Side-chain changes in a nanobody against a RadC-like JAB domain protein

The target was a RadC-like JAB domain-containing protein from Sphingobacterium, possibly a single domain of the full protein.

Target sequence: MKNVANNLAQNKKQMAFANELALTYKKTEILADHQYHCINSSKKVAGLLRNIWDLDDLEIRESFYLLCFSSQLNLLGFQIVAKGGLDAVVVDLRILFSTALLCKSCSIVVAHNHPSGTLKPSGADRELTTKICEAGNLFDIRLNDHIILTADSYFSFRDEGLL

Starting nanobody (VHH) sequence: EVQLVESGGGLVQPGGSLTLSCAASGFTSRFNYMAWYRQAPGKKRELVAGIYANGNIEYMDSVKGRFTISRDNAKNSVYLQMNSLRAEDTAVYYCAAISYRRGKAYEYWGQGTLVTVSS

The predicted pose of the binder on its target:
Amino acid sequence: MKNVANNLAQNKKQMAFANELALTYKKTEILADHQYHCINSSKKVAGLLRNIWDLDDLEIRESFYLLCFSSQLNLLGFQIVAKGGLDAVVVDLRILFSTALLCKSCSIVVAHNHPSGTLKPSGADRELTTKICEAGNLFDIRLNDHIILTADSYFSFRDEGLL
Amino acid sequence: EVQLVESGGGLVQPGGSLTLSCAASGFTSRFNYMAWYRQAPGKKRELVAGIYANGNIEYMDSVKGRFTISRDNAKNSVYLQMNSLRAEDTAVYYCAAISYRRGKAYEYWGQGTLVTVSS
């Protein structure tokens, strides 16, 4: 199953009856060639993130990404959940988990970038990670890692014992 | 509108060399990935070589050691140096690229350049 996870259909009202909601995956010939299987290390996750990240934004503004995985750690899809200013993002967990649930995720990874190049999580980063982990546990969706991405490197909450 | 334009195709004898070039116009950002595909008559289009913005490279097995892909990120250009050409390399070669912008994947294709390897 191959996924491009940024298509949420906007529901349009009609006068006489209820609309049907639909979600679809965007697939292209090039995207089909880039299947990500067995993403079982922080190094593999960081490499995947660098391949799909909006390169114009990496050093300029914070973005927050969700990666959704099968039980075999194959990538089901990804989504940008939030974009913020130069040093902060606001993440809506309802959006994050609606995507994770609809993809039938067994596990997820979340990631954000630090345009400054700092590889330390903030207190807000740690609090958000805890909330995502707790919410995921209620749905049996494991949070496998939180990656902080910079231009040249990455920080893994899992590798550093924070998850 | 973004356009990818290939050049450098032509007729060449077996064992010869060609350099394919692909230049992008109408695009001011970097592509996450650029690639060369080829399609011989009656066959499926197949990936020949690809290169990521960070310089990581992929080759199909049959061209490893003979073909070299490179890119110029400042010009959004990609090149394919083809050496030791064989008859089976005869195909239309397409430049392709992907950009991820604002959470969307944008795929671009050139119109192709013909490479004929013939005695």
């Amino acid at each position: 199953m191959k996924n491009v996870a940024n298509n949420l259909a906007q529901n349009k009202k009609q006068m006489a009856f209820a609309n049907e909601l639909a979600l679809t995956y965007k697939k292209t010939e090039i995207l089909a060639d880039h299947q990500y299987h067995c993403i079982n290390s922080s190094k593999k996750v960081a490499g995947l993130l660098r391949n799909i990240w909006d390169l114009d934004d990496l050093e300029i503004r914070e973005s927050f990404y969700l990666l959704c995985f099968s039980s075999q750690l194959n990538l089901l899809g990804f989504q940008i959940v939030a974009k913020g200013g130069l040093d902060a993002v606001v993440v809506d967990l309802r959006i994050l988990f609606s995507t994770a649930l609809l993809c039938k995720s067994c596990s997820i990874v979340v990631a954000h970038n630090h345009p400054s190049g700092t590889l330390k999580p903030s207190g807000a980063d740690r609090e958000l990670t805890t909330k995502i982990c707790e919410a995921g546990n209620l749905f049996d969706i494991r949070l496998n890692d939180h990656i902080i991405l910079t231009a040249d490197s990455y920080f893994s909450f899992r590798d550093e014992g924070l998850l | 509108e973004v356009q990818l334009v290939e050049s450098g195709g032509g007729l060449v004898q077996p064992g010869g060399s060609l350099t394919l070039s692909c230049a992008a116009s109408g695009f001011t950002s970097r592509f996450n990935y650029m690639a060369w595909y080829r399609q011989a008559p009656g066959k499926k289009r197949e990936l020949v070589a690809g290169i990521y913005a960070n310089g990581n490279i992929e080759y199909m097995d049959s061209v490893k050691g003979r073909f070299t892909i490179s890119r110029d990120n400042a010009k959004n250009s990609v090149y394919l140096q083809m050496n030791s050409l064989r008859a089976e390399d005869t195909a239309v070669y397409y430049c392709a690229a992907i950009s991820y912008r604002r959470g969307k994947a944008y795929e671009y294709w050139g119109q192709g350049t013909l490479v004929t390897v013939s005695s």

The site took in a target loop around I30 and L31, a partly helical stretch from G47 to D57, and nearby strand residues including F78. Numbering runs sequentially along each chain and follows no antibody scheme. All structures and binding outcomes here were computed, and none was measured. Each round was built on and compared with the best design so far, the current lead, which at first was the starting nanobody.

Round 1 was Y33F+I98E. Binder Y33 in CDR1 had rested against target I30 and H34, and binder I98 in CDR3 against target I30 and L31. Introducing the pair sharply lowered predicted affinity, and no reliable binding mode emerged. A carboxylate beside two hydrophobic residues was a plausible cause, but neither change was tested alone.

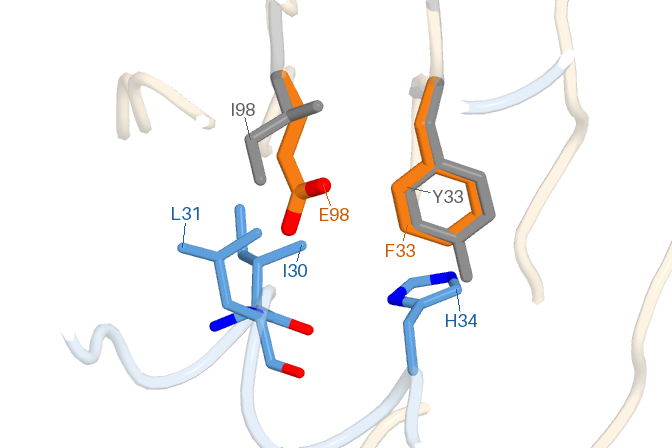
Y33F+I98E laid onto the earlier pose, with old side chains in gray, new ones in orange and target I30, L31 and H34 in blue. Here and below, any dashes link polar atoms that lie close in one sampled model; the description keeps to bonds found in a majority of the models.

Round 2 was K104N, at a CDR3 position with no lasting target contact. The variant's predicted binding paralleled the current lead's, and it was not kept. Asparagine found no steady partner either, which probably explained why losing the charge mattered little.

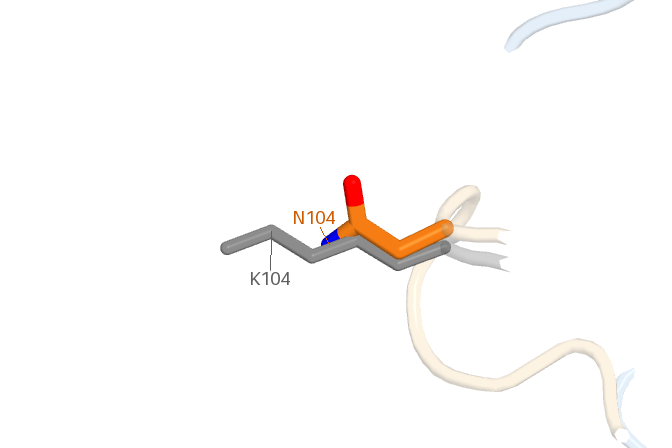
K104N, with no target residue near enough to draw.

Round 3, I98V, shortened the binder side chain lying against target I30 and L31. With valine in place, the target was engaged about equally well in the model, and the current lead stayed. Valine kept only the I30 contact, suggesting that a smaller beta-branched residue was enough.

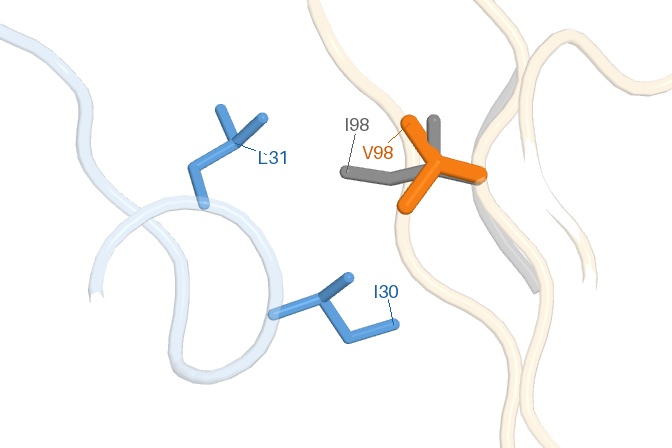
I98V beside target I30 and L31.

Round 4 was N32V in CDR1, where asparagine had hydrogen-bonded to the backbone of target N51 and W53 and touched L55. This change seemed to hurt predicted binding badly. The nanobody could not be placed with confidence, perhaps because valine's side chain cannot make those bonds.

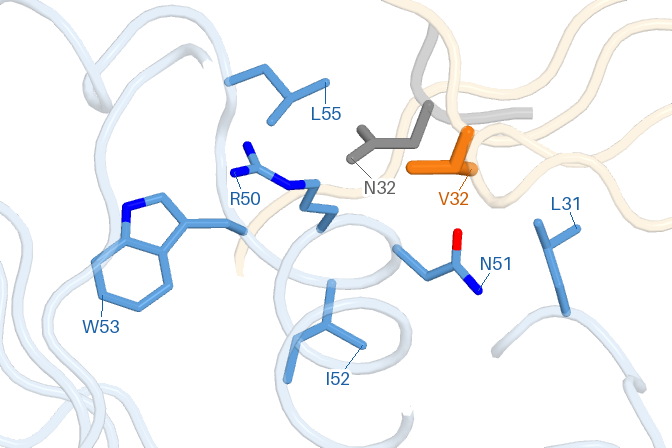
N32V with target L31, R50 to W53, and L55.

Round 5, I98F, put an aromatic ring at the binder position facing target I30 and L31. Introducing it greatly reduced predicted affinity. The model gave no trustworthy complex, and the ring may have been too bulky for the space.

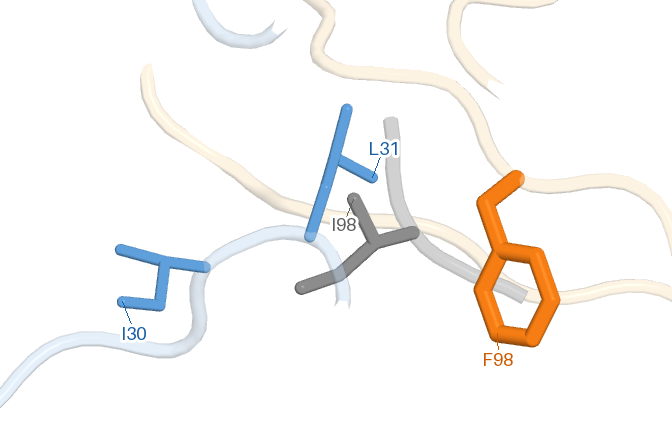
I98F beside target I30 and L31.

Round 6, N32G, removed the binder amide that bonded to the backbone of target N51 and W53. The variant's modelled binding fell far below the current lead's. Its placement was uncertain, plausibly because those bonds were gone, and added loop flexibility may have contributed.

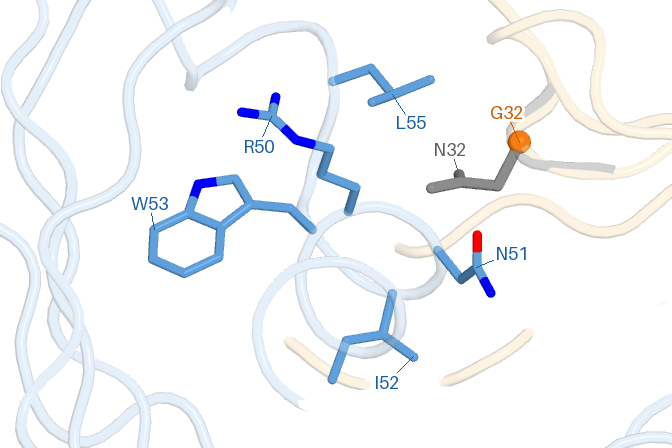
N32G laid onto the earlier pose, near target R50 to W53 and L55.

Round 7, N32A, replaced the same backbone-binding side chain with a methyl group. With alanine there, the target was predicted to be engaged far worse, again without a dependable pose. Since valine, glycine and alanine differ in size and flexibility, the missing amide was the likeliest shared cause.

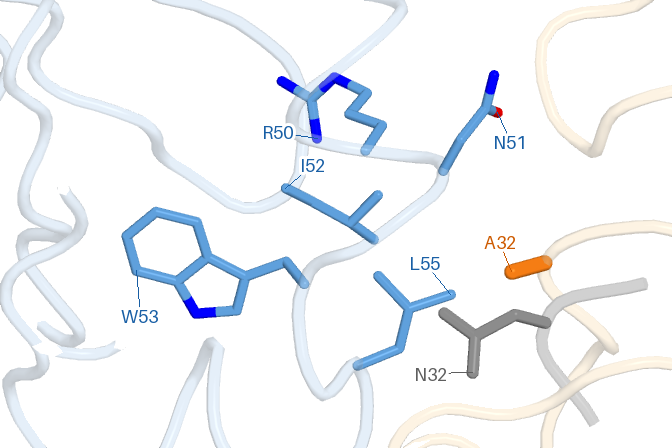
N32A near target R50 to W53 and L55.

Round 8 was R102S in CDR3, where the arginine's backbone had hydrogen-bonded to target D54. The change appeared to help predicted binding, and the variant became the current lead. Serine kept that bond and added one to target K83. Elsewhere, binder N32 gained contact with target N51 and a bond to the R50 backbone, while binder N54 bonded to the backbone of target G47. A neutral side chain may have suited the nearby lysine better than another positive charge.

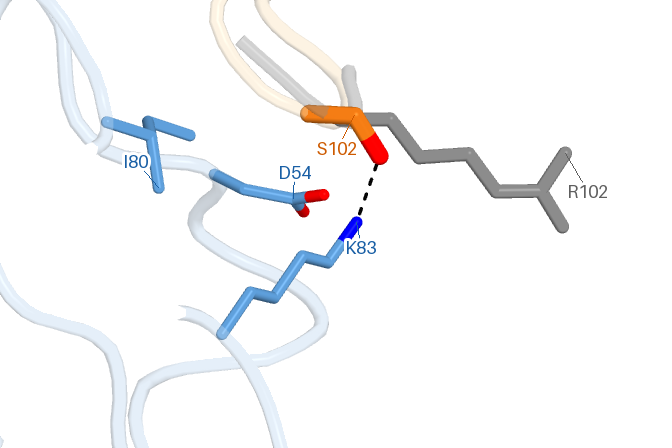
R102S with target D54, I80 and K83.

Round 9 was Y33N. In the current lead, this binder tyrosine leaned on target I30 and L31. Introducing asparagine raised predicted affinity, and it was carried forward with R102S. N33 hydrogen-bonded to the backbone of target N51, the binder's A53 backbone also bonded to N51, and binder E58 bonded to target Q35. Trading the ring for a small amide probably let CDR1 and CDR2 settle better around N51.

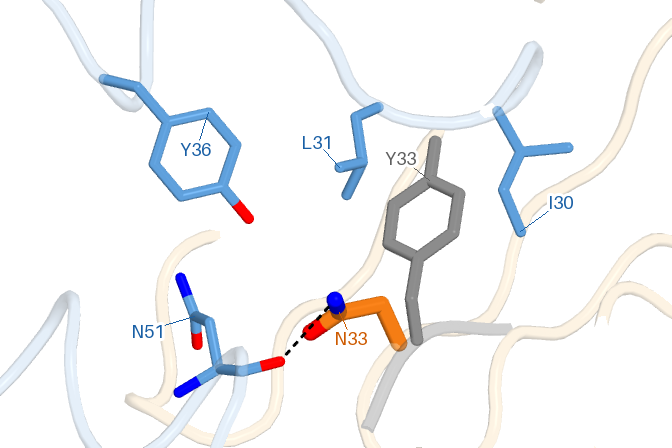
Y33N with target I30, L31, Y36 and N51.

Round 10 was N54L in CDR2. The asparagine had touched target G47 and N51, bonding to the G47 backbone and, through its own backbone, to N51. The variant's computed binding underperformed the current lead's by a wide margin. Leucine lay against target R50 instead, and although binder N33 gained contact with target N51, binder N56 lost a bond to target Q35. The added packing apparently could not repay the lost hydrogen bonds.

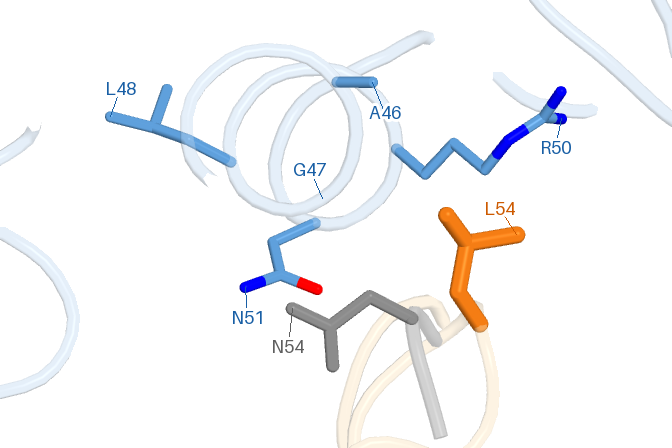
N54L with target A46 to L48, R50 and N51.

Round 11, I98M, gave the binder a longer, unbranched chain where isoleucine met target I30 and L31. With methionine in place, modelled engagement was much worse. The pose shifted, and M98 only grazed target N51 and I52. Binder Y100 moved off target N51 and picked up D54 and I80, while binder S102 lost its bonds to target D54 and K83. A compact, branched residue at 98 seemed to help hold CDR3 in position.

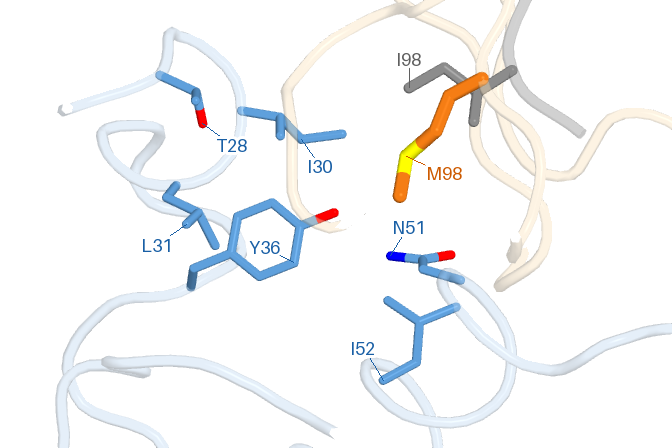
I98M among target residues including I30, L31, N51 and I52.

Round 12 was A105L in CDR3, where the alanine's backbone had bonded to target K26. This looked very damaging to predicted binding, and no convincing complex formed. A backbone bond alone did not explain the sensitivity, though leucine may have crowded the neighbouring target loop.

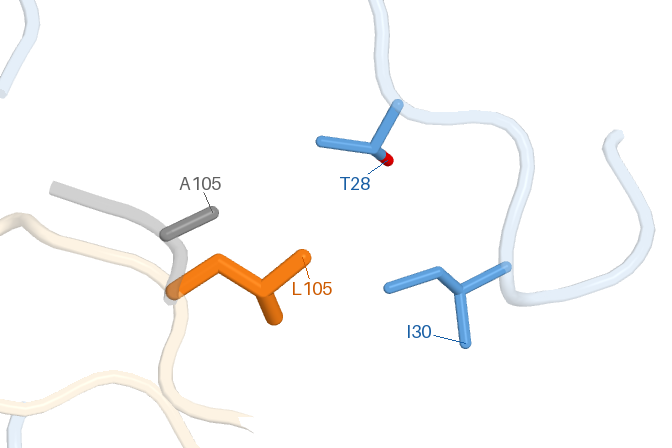
A105L near target T28 and I30.

Round 13 was Y52L in CDR2, where the ring had sat against target Q35 and N51. Introducing leucine lowered expected affinity, though less severely than the earlier setbacks. It kept both contacts and added target L31, but binder N54 lost its bond to the target G47 backbone. The ring may have helped position the rest of CDR2.

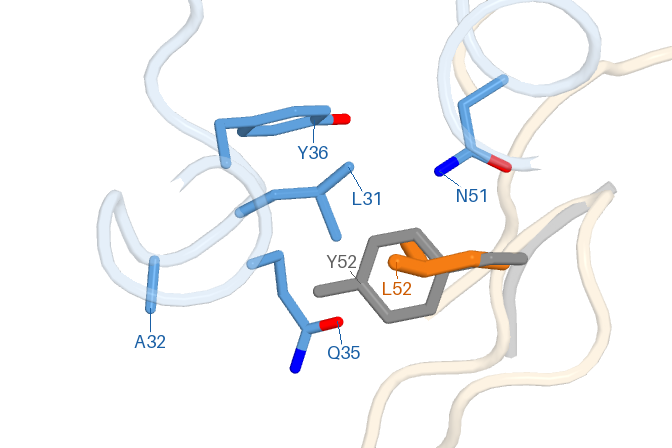
Y52L with target L31, A32, Q35, Y36 and N51.

Round 14 was S29F, replacing a CDR1 serine that hydrogen-bonded to target D56. The variant's predicted binding trailed far behind the current lead's, with no well-defined pose. The likely problem was exchanging a small hydrogen-bond donor for a large nonpolar ring beside a carboxylate.

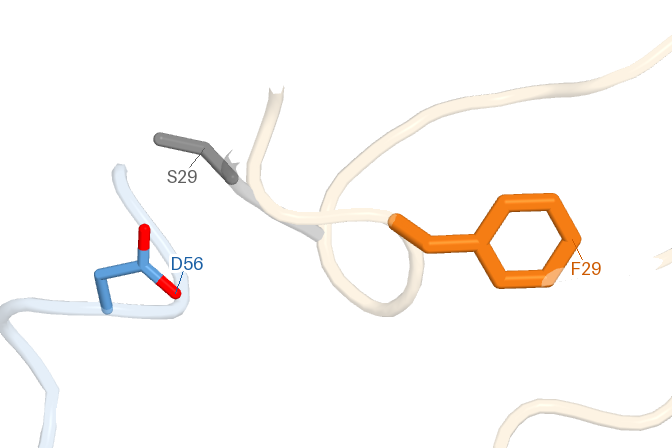
S29F laid onto the earlier pose, beside target D56.

Round 15 was N54D+S102H. Binder N54 had touched and bonded to target G47 and N51, and binder S102 had bonded to target D54 and K83. With both changes in place, the target was engaged better in the model, and this variant became the current lead.

The binder's new D54 gave up the G47 hydrogen bond but added a side-chain bond to target N51. H102 kept only the backbone bond to target D54. Binder A35, Y37 and L47 gained contacts with target L31, while binder N56 and E58 lost their bonds to target Q35. An acid near target R50, or closer seating on L31, might have helped, but neither change could be credited separately.

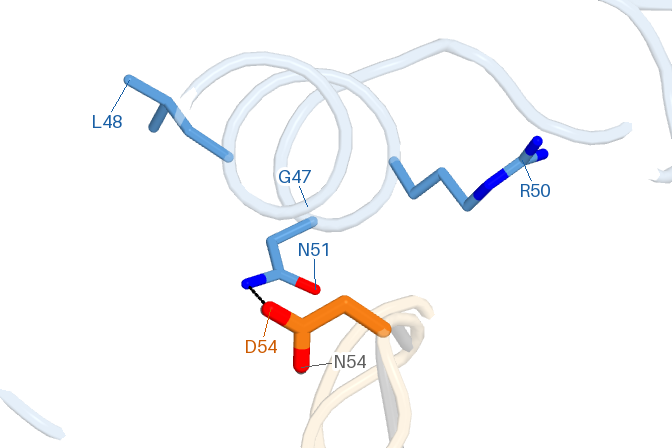
N54D with target G47, L48, R50 and N51.

Round 16 was E58Y+Y108G. Binder E58 in CDR2 had touched and hydrogen-bonded to target H34, while Y108 in CDR3 only brushed target I30. The pair seemed to hurt predicted binding heavily and was dropped. Y58 touched H34 without the bond, and G108 remained marginal. Despite some new contacts elsewhere, binder S29 lost its bond to target D56, and binder A35 and Y37 lost their packing and hydrogen bond, respectively, with target L31. The missing H34 bond or a looser CDR3 could have been responsible, but the changes were not separated.

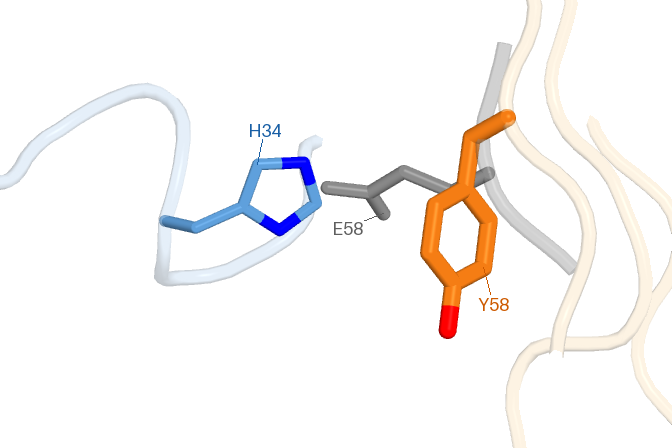
E58Y beside target H34.

The best design overall came from round 15. It differed from the start by Y33N+N54D+R102H and was predicted to bind far better, with a confidently modelled interface.

Final sequence: EVQLVESGGGLVQPGGSLTLSCAASGFTSRFNNMAWYRQAPGKKRELVAGIYADGNIEYMDSVKGRFTISRDNAKNSVYLQMNSLRAEDTAVYYCAAISYRHGKAYEYWGQGTLVTVSS

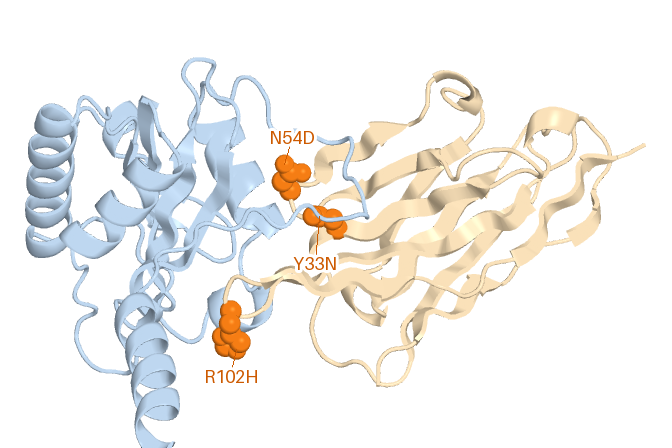
The whole final complex, with the target in pale blue, the binder in pale orange and side chains that differ from the start as orange spheres.

Taken together, the predictions favored a binder that covered target I30 and L31 with hydrophobic side chains, supplied by A35, Y37, L47, Y52, A96, I98 and W109, while binder Y100 lay against target I52 and F78. Position 98 did best with isoleucine or valine, and tyrosine beat leucine at 52. Around target N51 to D56, the predictions favored small polar binder residues: serine at 29, asparagine at 32 and 33 to bond with the target backbone, and asparagine or aspartate at 54. Binder position 102 bonded through its backbone, with serine preferred to arginine and histidine tested only alongside N54D.

The changes to avoid, by these predictions, were removing the amide at binder position 32, putting phenylalanine or methionine at 98, and placing bulky hydrophobic residues at 29, 54 or 105. A charge at 98, tyrosine at 58 and glycine at 108 were also suspect, though each was seen only as part of a pair.